Mutating a minibinder against translation initiation factor IF-3

The target is translation initiation factor IF-3 from the Patescibacteria group, possibly a single domain of it: MAKTEQIRINHFIKAREVRVVGAEGENLGTMDSRDALKIAQEAELDLIEISPNANPPIVKIMDFGKFQYEQKKKAKIAKAKAHSTETKVVQIKVGTSEHDLGLKAKNISKWLKEGNRIKLDLFLSGRTKYMDINFLKERLNRILRLITEDYKVADEPKKSPKGLTMILEKK

The starting design is a minibinder of 64 residues: SREERKVEKSLIEAIIIAFRRFMKLKKEGKDPELAKELKKLINELASASNELMKIIKKEEEENQ

The two are predicted to dock like this:
Amino acid sequence: MAKTEQIRINHFIKAREVRVVGAEGENLGTMDSRDALKIAQEAELDLIEISPNANPPIVKIMDFGKFQYEQKKKAKIAKAKAHSTETKVVQIKVGTSEHDLGLKAKNISKWLKEGNRIKLDLFLSGRTKYMDINFLKERLNRILRLITEDYKVADEPKKSPKGLTMILEKK
Amino acid sequence: SREERKVEKSLIEAIIIAFRRFMKLKKEGKDPELAKELKKLINELASASNELMKIIKKEEEENQ
Repeated sequence: MAKTEQIRINHFIKAREVRVVGAEGENLGTMDSRDALKIAQEAELDLIEISPNANPPIVKIMDFGKFQYEQKKKAKIAKAKAHSTETKVVQIKVGTSEHDLGLKAKNISKWLKEGNRIKLDLFLSGRTKYMDINFLKERLNRILRLITEDYKVADEPKKSPKGLTMILEKK
Repeated sequence: SREERKVEKSLIEAIIIAFRRFMKLKKEGKDPELAKELKKLINELASASNELMKIIKKEEEENQ
């Protein structure tokens, strides 16, 4: 991400003193980076600077190819998890019919079952902007009674530029 | 002291030898009990080296 996040290995490691760990987390202690490099070389492995911002920096003794493979695999899994947790926006109005609320509630229930967050917006326009806040909250809550999946309210109804917003998540 | 640094360097050399043997046993999948004992030894050597280095650094600070 930052341009300085390239991983230093072997002779490119600048730190004089490093904390050394093995491929499976073995603690080899803190030592001069030249000694750490010798340990890696004698084992026919690489010295990899995994935590350059630690004090002292942390280096790992591991085959660099294997390290890169594991990093790519971890990134792929993390990306897949992040993608599966999306926020779905559902908008209603003060006057939205019971039929339309039912349709929207069915979608909300489906999306909650799938693990998504729901951003539920009550859109206010014209005179509805000036209505009592407790009335508006009740109009927003109408759809909640129609949701068939268990949920929790992550964010209680709050004013937003477009009206009222609340956040629902899977329980 | 100079002698303490020589001992610390000897501990590092022992770690190098033990780690190389340990990784070879792991790679070959041989002698899991020896590999376990080598891992113990490496941890003990690392601990000793770190403690000695703390002593050396403290002494250098006191002599300044």

The site on the target is a nonpolar patch formed by Leu28, Met31 and Ile61 in strands, Ile39 and Ala43 in a helix, and Leu45 in a loop. Its rim is mostly acidic, with Glu17, Glu24, Glu26, Asp35 and Glu42 alongside the basic Lys38. The binder's first helix lays Ile12, Ile16, Phe19 and Met23 across the patch, while its second helix meets the target's Glu17, Glu26, Leu28 and Thr30.

All structures and changes in binding described here are predictions, and none has been measured. Each variant is made from the best design so far, called the incumbent, and compared with it.

The first variant is F19M+F22I+N50Q. The binder's Phe19 rests against the target's Leu28, Ile39, Ala43 and Ile61, its Phe22 lies on Glu26, and its Asn50 hydrogen-bonds to the backbone of Thr30. Predicted affinity is much lower, and the binder cannot be placed reliably. Losing two aromatic rings may cost too much packing, but the three mutations cannot be judged separately.

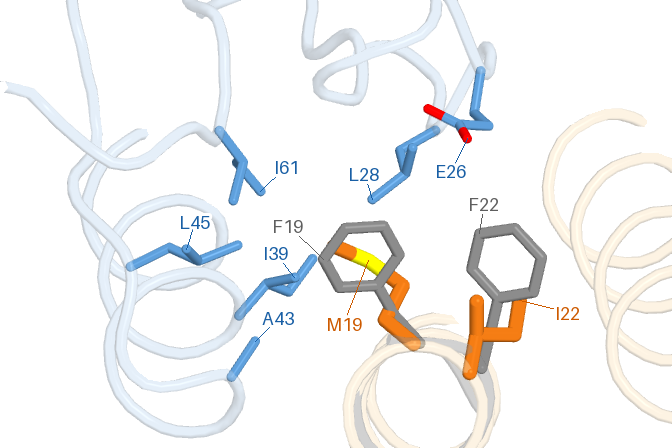
F19M and F22I, overlaid on the incumbent's pose near target Glu26, Leu28 and Ile39, with old side chains gray, new ones orange and target residues blue. Here and below, any dashes link polar atoms that lie close in one sampled model; the text follows the consensus of the predictions, so the two can differ.

F19L+R20K+F22L turns the same two rings into leucines and changes the binder's Arg20, which lies against the target's Glu42 and forms a salt bridge with it. The variant ranks far lower and yields no trustworthy pose. Each mutation preserves nonpolar character or charge, which suggests that shape matters at one or more of these positions.

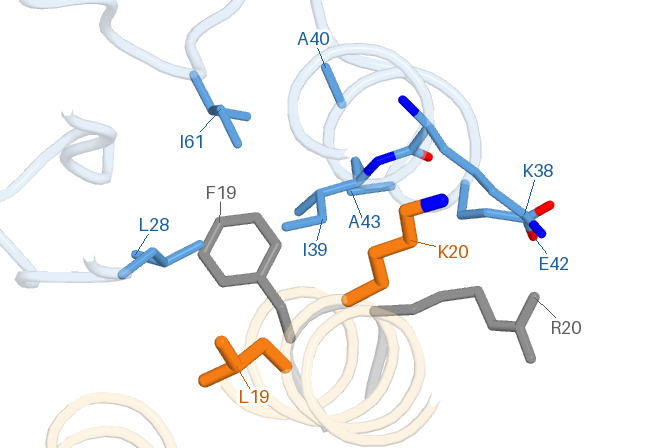
F19L and R20K, overlaid on the incumbent's pose near target Leu28, Ile39 and Glu42.

F22Y adds a hydroxyl to the binder ring that lies on the target's Glu26. Predicted affinity is higher, and this variant becomes the incumbent. Tyr22 keeps the packing and also hydrogen-bonds to Glu26. The likely benefit is that a ring already beside a carboxylate now offers it a donor, with almost no change in shape.

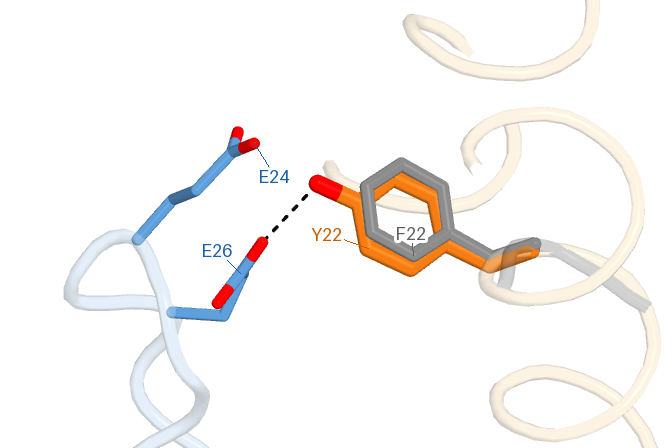
F22Y beside target Glu24 and Glu26.

F19V+A46S shrinks the binder's Phe19 on the nonpolar patch and adds a hydroxyl to Ala46, which rests on the target's Leu28 from the second helix. This pair ranks much lower. Val19 still reaches the target's Leu28 and Ile39 but misses Ala43 and Ile61, and Ser46 only grazes Asn27 and Gly29. The binder also shifts, its Ile16 moving from the target's Lys38 and Ile39 to Met31 and Asp35. Valine seems too short to span the patch, though the serine may contribute.

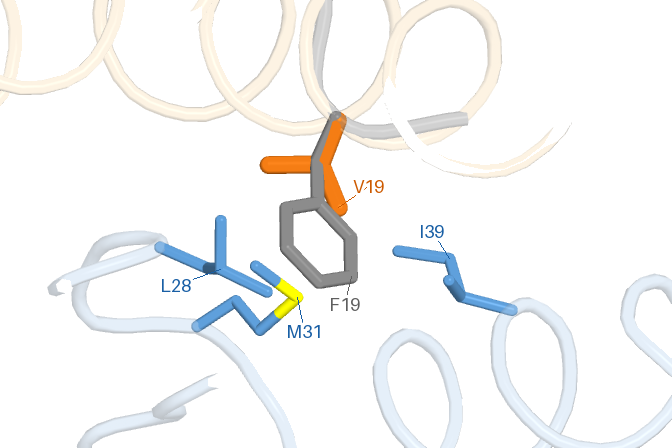
F19V near target Leu28, Met31 and Ile39, with the incumbent overlaid on the new pose.

R20S+K39A removes two positive charges from the binder: Arg20, paired with the target's Glu42, and Lys39, lying against Glu26. Predicted affinity is lower. Ser20 still touches Glu42 and hydrogen-bonds to its backbone, but the salt bridge is gone, and Ala39 makes no lasting contact. A poorer charge match with the acidic rim is a plausible cause.

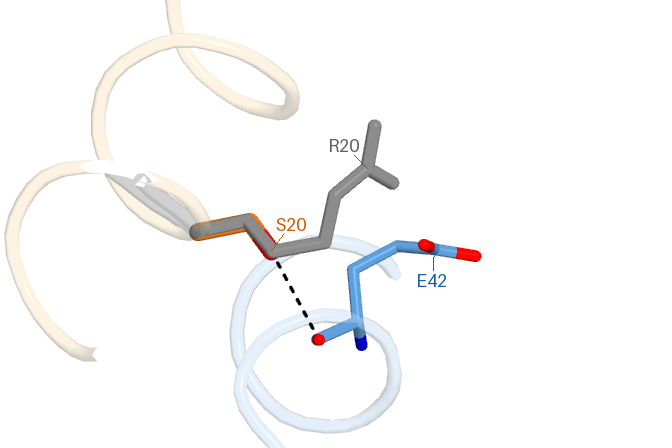
R20S beside target Glu42.

F19M alone replaces the binder ring that touches the target's Leu28, Ile39, Ala43 and Ile61. It ranks far lower, with no dependable pose. Here the loss belongs to position 19 alone. Methionine is nonpolar and fairly large, but its flexible chain probably cannot stand in for a broad, rigid ring.

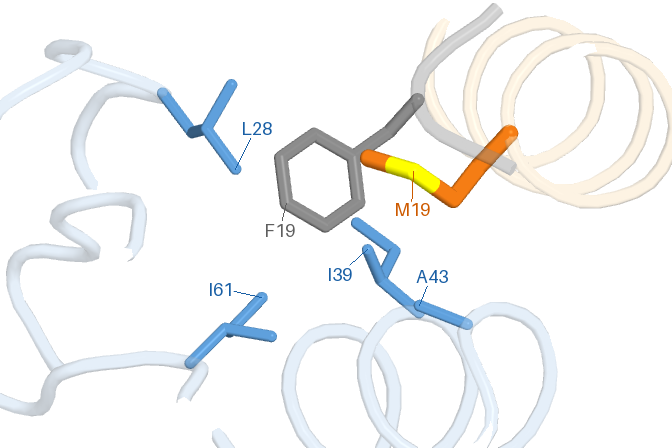
F19M among target Leu28, Ile39, Ala43 and Ile61.

I15T puts a smaller, polar residue in place of the binder's Ile15, which only brushes the target's Leu28 and Ile39. The result is lower predicted affinity. Thr15 brushes the same residues, and the binder's Ala46 gains contact with the target's Asn27, so the contacts do not explain the loss.

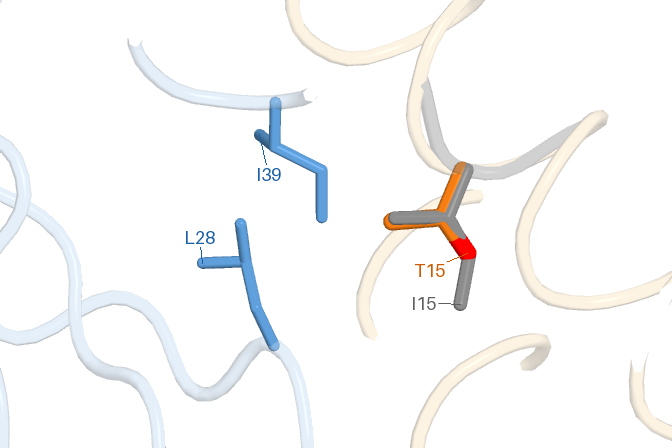
I15T near target Leu28 and Ile39.

I16W enlarges the binder's Ile16, which sits against Lys38, Ile39 and Glu42 on the target's helix. The variant ranks much lower, and its placement is uncertain. Two closely packed helices probably leave too little room for an indole ring at this spot.

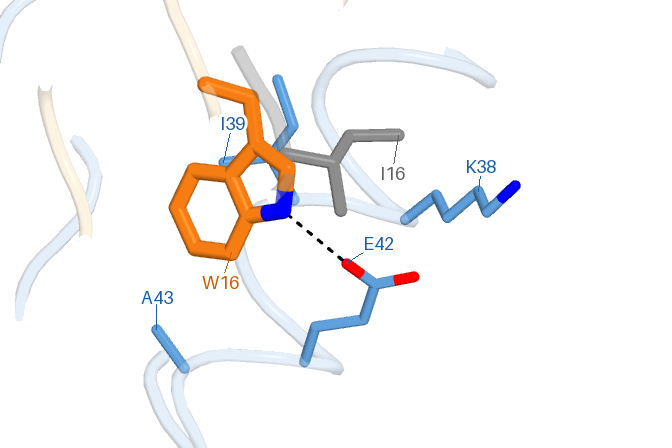
I16W near target Lys38, Ile39, Glu42 and Ala43.

F19I+K39N+A46Q changes the binder's Phe19 on the patch, its Lys39 at the target's Glu26, and its Ala46 at Leu28. Predicted affinity is much lower, and no reliable complex emerges. Removing the ring could be enough, given the earlier variants, but the lost charge and the added bulk at position 46 may also count.

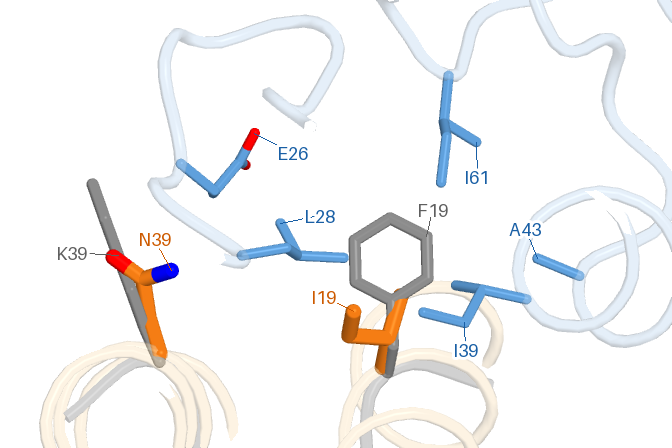
F19I and K39N, overlaid on the incumbent's pose near target Glu26, Leu28 and Ile39.

A46K puts a long, charged side chain where the binder's Ala46 meets the target's Leu28. It ranks far lower and gives no convincing pose. Since a methyl group already reaches the target here, lysine is likely to crowd the strand, and it may also bury a charge against a nonpolar surface.

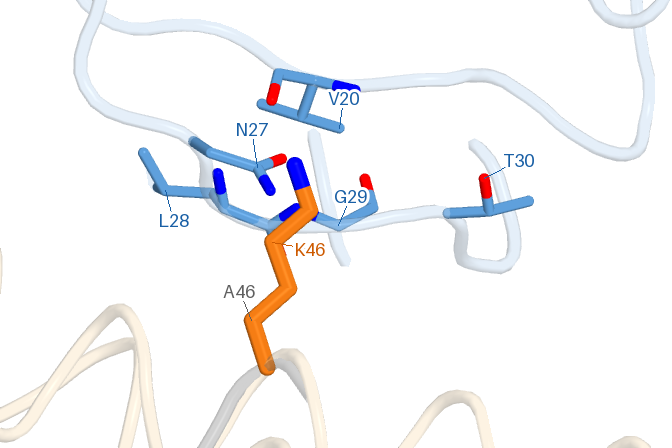
A46K, overlaid on the incumbent's pose near target Asn27, Leu28, Gly29 and Thr30.

E13D+I42M+N43V alters both binder helices. Glu13 forms a salt bridge with the target's Lys38, Ile42 in the incumbent only skims the target's Asn27 and Leu28, and Asn43 just reaches Asn27. Predicted affinity comes out far lower. Asp13 holds no persistent contact, Met42 settles on Leu28, Val43 stays at the fringe of Asn27, and the binder's Phe19 gains the target's Leu45. Aspartate, one carbon shorter than glutamate, may be unable to reach Lys38, although the other mutations could share the blame.

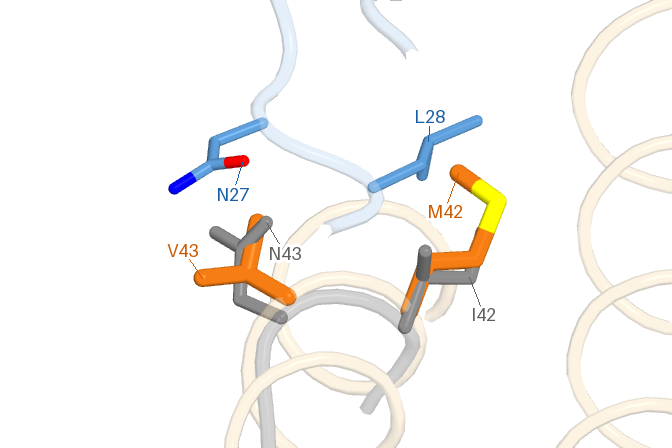
I42M and N43V beside target Asn27 and Leu28.

R20I+K26T+N43P replaces the binder's Arg20 and Lys26, which pair with the target's Glu42 and Glu24, and its Asn43 near Asn27. The combination ranks much lower. Both salt bridges disappear, though Ile20 still leans on Glu42 and Pro43 grazes Asn27. The binder's Ile16 also loses the target's Lys38 and Glu42, and Phe19 loses Ala43. The missing charges may matter, and proline, which lacks a backbone hydrogen-bond donor, may distort the second helix.

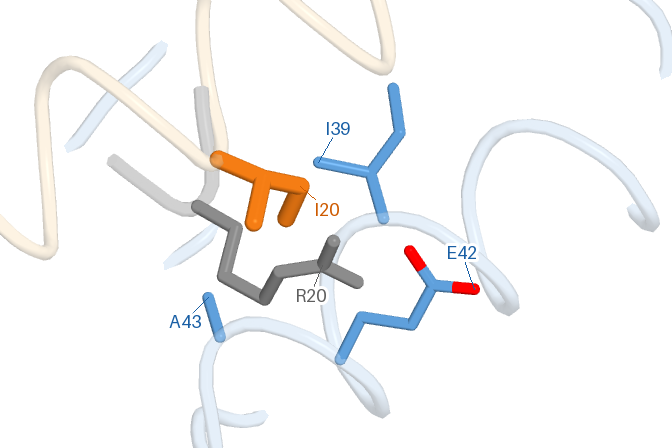
R20I near target Ile39, Glu42 and Ala43.

I15V trims one carbon from the binder's Ile15, in light contact with the target's Leu28 and Ile39. Predicted affinity is much lower. Val15 now rests on Leu28, while the binder's Met23 loses the target's Leu45. These contacts do not readily explain so large a drop. With threonine also ranking lower, the full isoleucine may help seat the helix or support the binder's own fold.

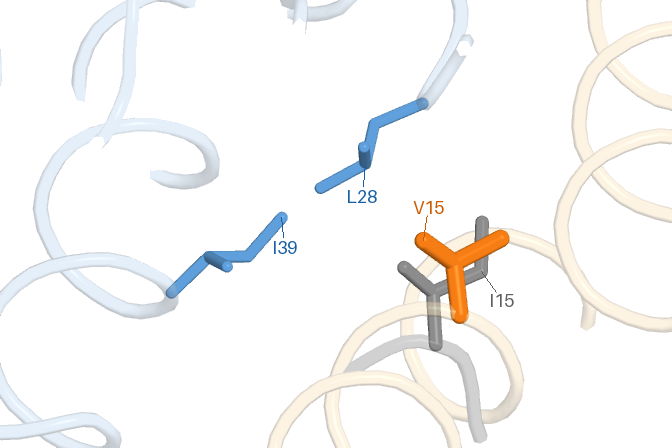
I15V near target Leu28 and Ile39.

R20Y+K26D+I42S changes the binder's two basic partners for the target's Glu42 and Glu24, along with its Ile42 near Asn27 and Leu28. This variant ranks far lower, with no pose reliable enough to interpret. Asp26 would face an acidic loop and could be repelled, but its effect cannot be separated from the other two.

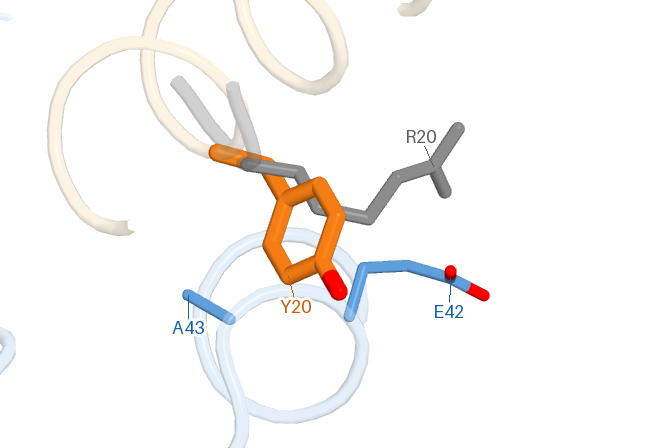
R20Y, overlaid on the incumbent's pose beside target Glu42 and Ala43.

K9R+K27R exchanges two lysines on the binder's first helix. Lys9 has no lasting contact with the target, and Lys27 only brushes its Glu44. The pair ranks higher and joins F22Y in the incumbent. Arg9 forms a salt bridge with the target's Asp35, and Arg27 hydrogen-bonds to the backbone of Ala43. Arginine keeps the charge while offering more reach and more donor groups, which probably lets these outlying positions engage the rim. Either mutation or both could supply the gain.

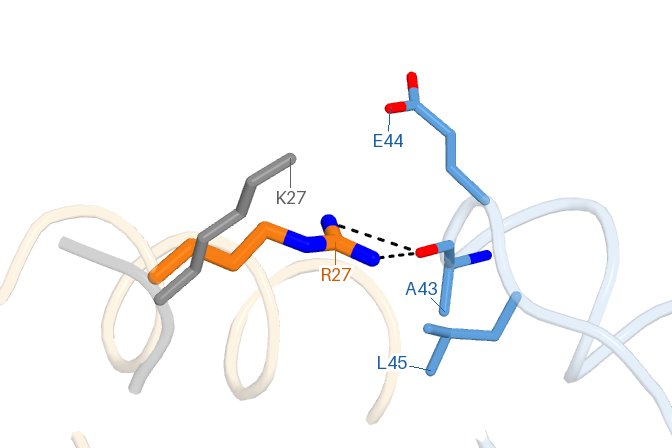
K27R near target Ala43, Glu44 and Leu45.

R9Q+I16M+M23F changes the binder's Arg9, paired with the target's Asp35, its Ile16, against Lys38, Ile39 and Glu42, and its Met23, on Ala43 and Leu45. Predicted affinity is far lower, and the complex cannot be modelled with confidence. The variant removes a charge and reshapes two packing residues, and any of these changes might be responsible.

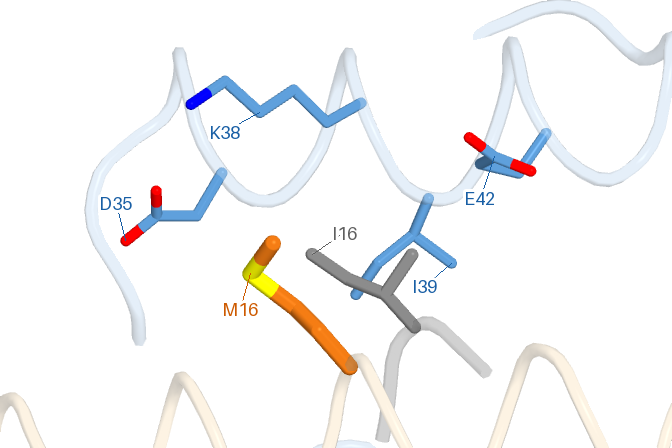
I16M near target Asp35, Lys38, Ile39 and Glu42.

M23L substitutes a branched side chain for the binder's Met23, which lies on the target's Ala43 and Leu45. It ranks much lower. Leu23 hardly reaches either residue, and packing loosens along the helix: the binder's Ile16 and Arg20 no longer lie against the target's Glu42, and Phe19 leaves Ala43. New contacts from Ile15 to the target's Leu28 and from Phe19 to Glu26 evidently do not compensate. Methionine's length and flexibility seem to suit this edge of the patch.

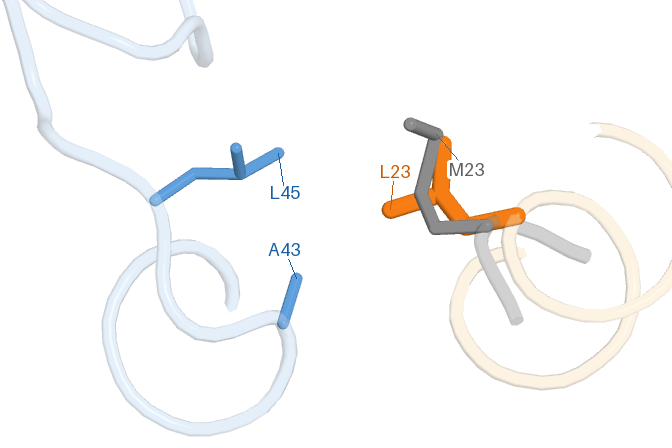
M23L beside target Ala43 and Leu45.

R20K+A46G+N50S makes three binder residues smaller: Arg20, paired with the target's Glu42, Ala46, resting on Leu28, and Asn50, bonded to the backbone of Thr30. Predicted affinity is higher, and all three mutations pass into the incumbent. Lys20 keeps the packing and salt bridge, Ser50 keeps the hydrogen bond, and Gly46 skims the target's Asn27, Leu28 and Gly29. Elsewhere, the binder's Lys39 and Asn43 gain hydrogen bonds to the backbones of the target's Glu24 and Asn27, respectively, and its Ile15 settles on Leu28. Smaller residues at 46 and 50 may let the second helix approach more closely, though no single mutation can be credited.

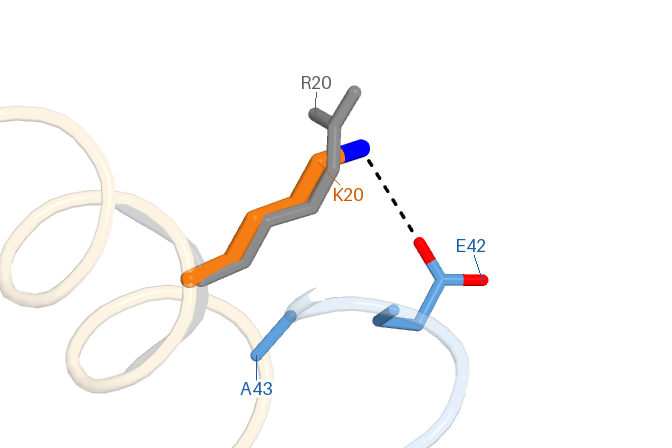
R20K beside target Glu42 and Ala43.

K26R changes the binder's Lys26, which forms a salt bridge with the target's Glu24. Predicted affinity is essentially unchanged, so the incumbent keeps its lysine. Arg26 lies against Glu24 and pairs with both Glu24 and Glu26 of the target. The added contacts bring no evident benefit, perhaps because the binder's Tyr22 and Lys39 already engage Glu26.

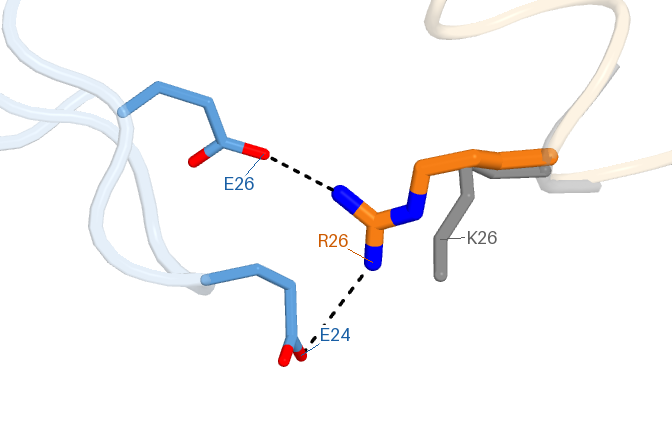
K26R beside target Glu24 and Glu26.

The best design overall carries K9R+R20K+F22Y+K27R+A46G+N50S. It ranks far higher than the starting design, and its interface is predicted with confidence.

Its sequence is: SREERKVERSLIEAIIIAFKRYMKLKREGKDPELAKELKKLINELGSASSELMKIIKKEEEENQ

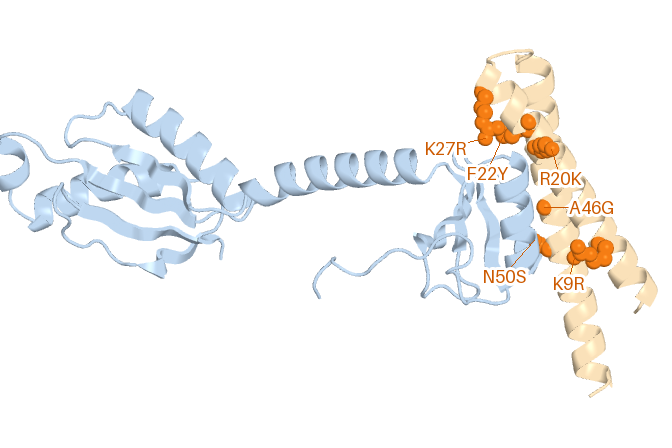
The final complex, with the target pale blue, the binder pale orange and the side chains that differ from the start shown as orange spheres.

Against this target, the predictions favor a closely fitted nonpolar center on the binder's first helix. Phe19 spans the target's Leu28, Ile39, Ala43 and Ile61, and every variant without that ring ranks far lower. Beside it, they favor a medium-sized isoleucine at 16, a long, flexible methionine at 23 and a full isoleucine at 15. The binder's Ile12 and Ile42 extend this surface, though neither is tested alone.

Around that center, the predictions favor basic side chains and hydrogen-bond donors facing the acidic rim. The clearest case is the binder's Tyr22 at the target's Glu26. In the best design, Arg9, Lys20, Lys26 and Lys57 pair with the target's Asp35, Glu42, Glu24 and Glu17, respectively, while Arg27 reaches the backbone of Ala43 and Glu13 meets Lys38. On the second helix, the small Gly46 and Ser50 accompany a row of hydrogen bonds to the target's backbone from binder positions 39, 43 and 50.

The predictions disfavor an aliphatic residue at binder position 19, tryptophan at 16, lysine at 46, and shorter side chains at 15 or 23. Variants that give up rim salt bridges or put proline in the second helix also rank lower, though that evidence comes only from combined mutations.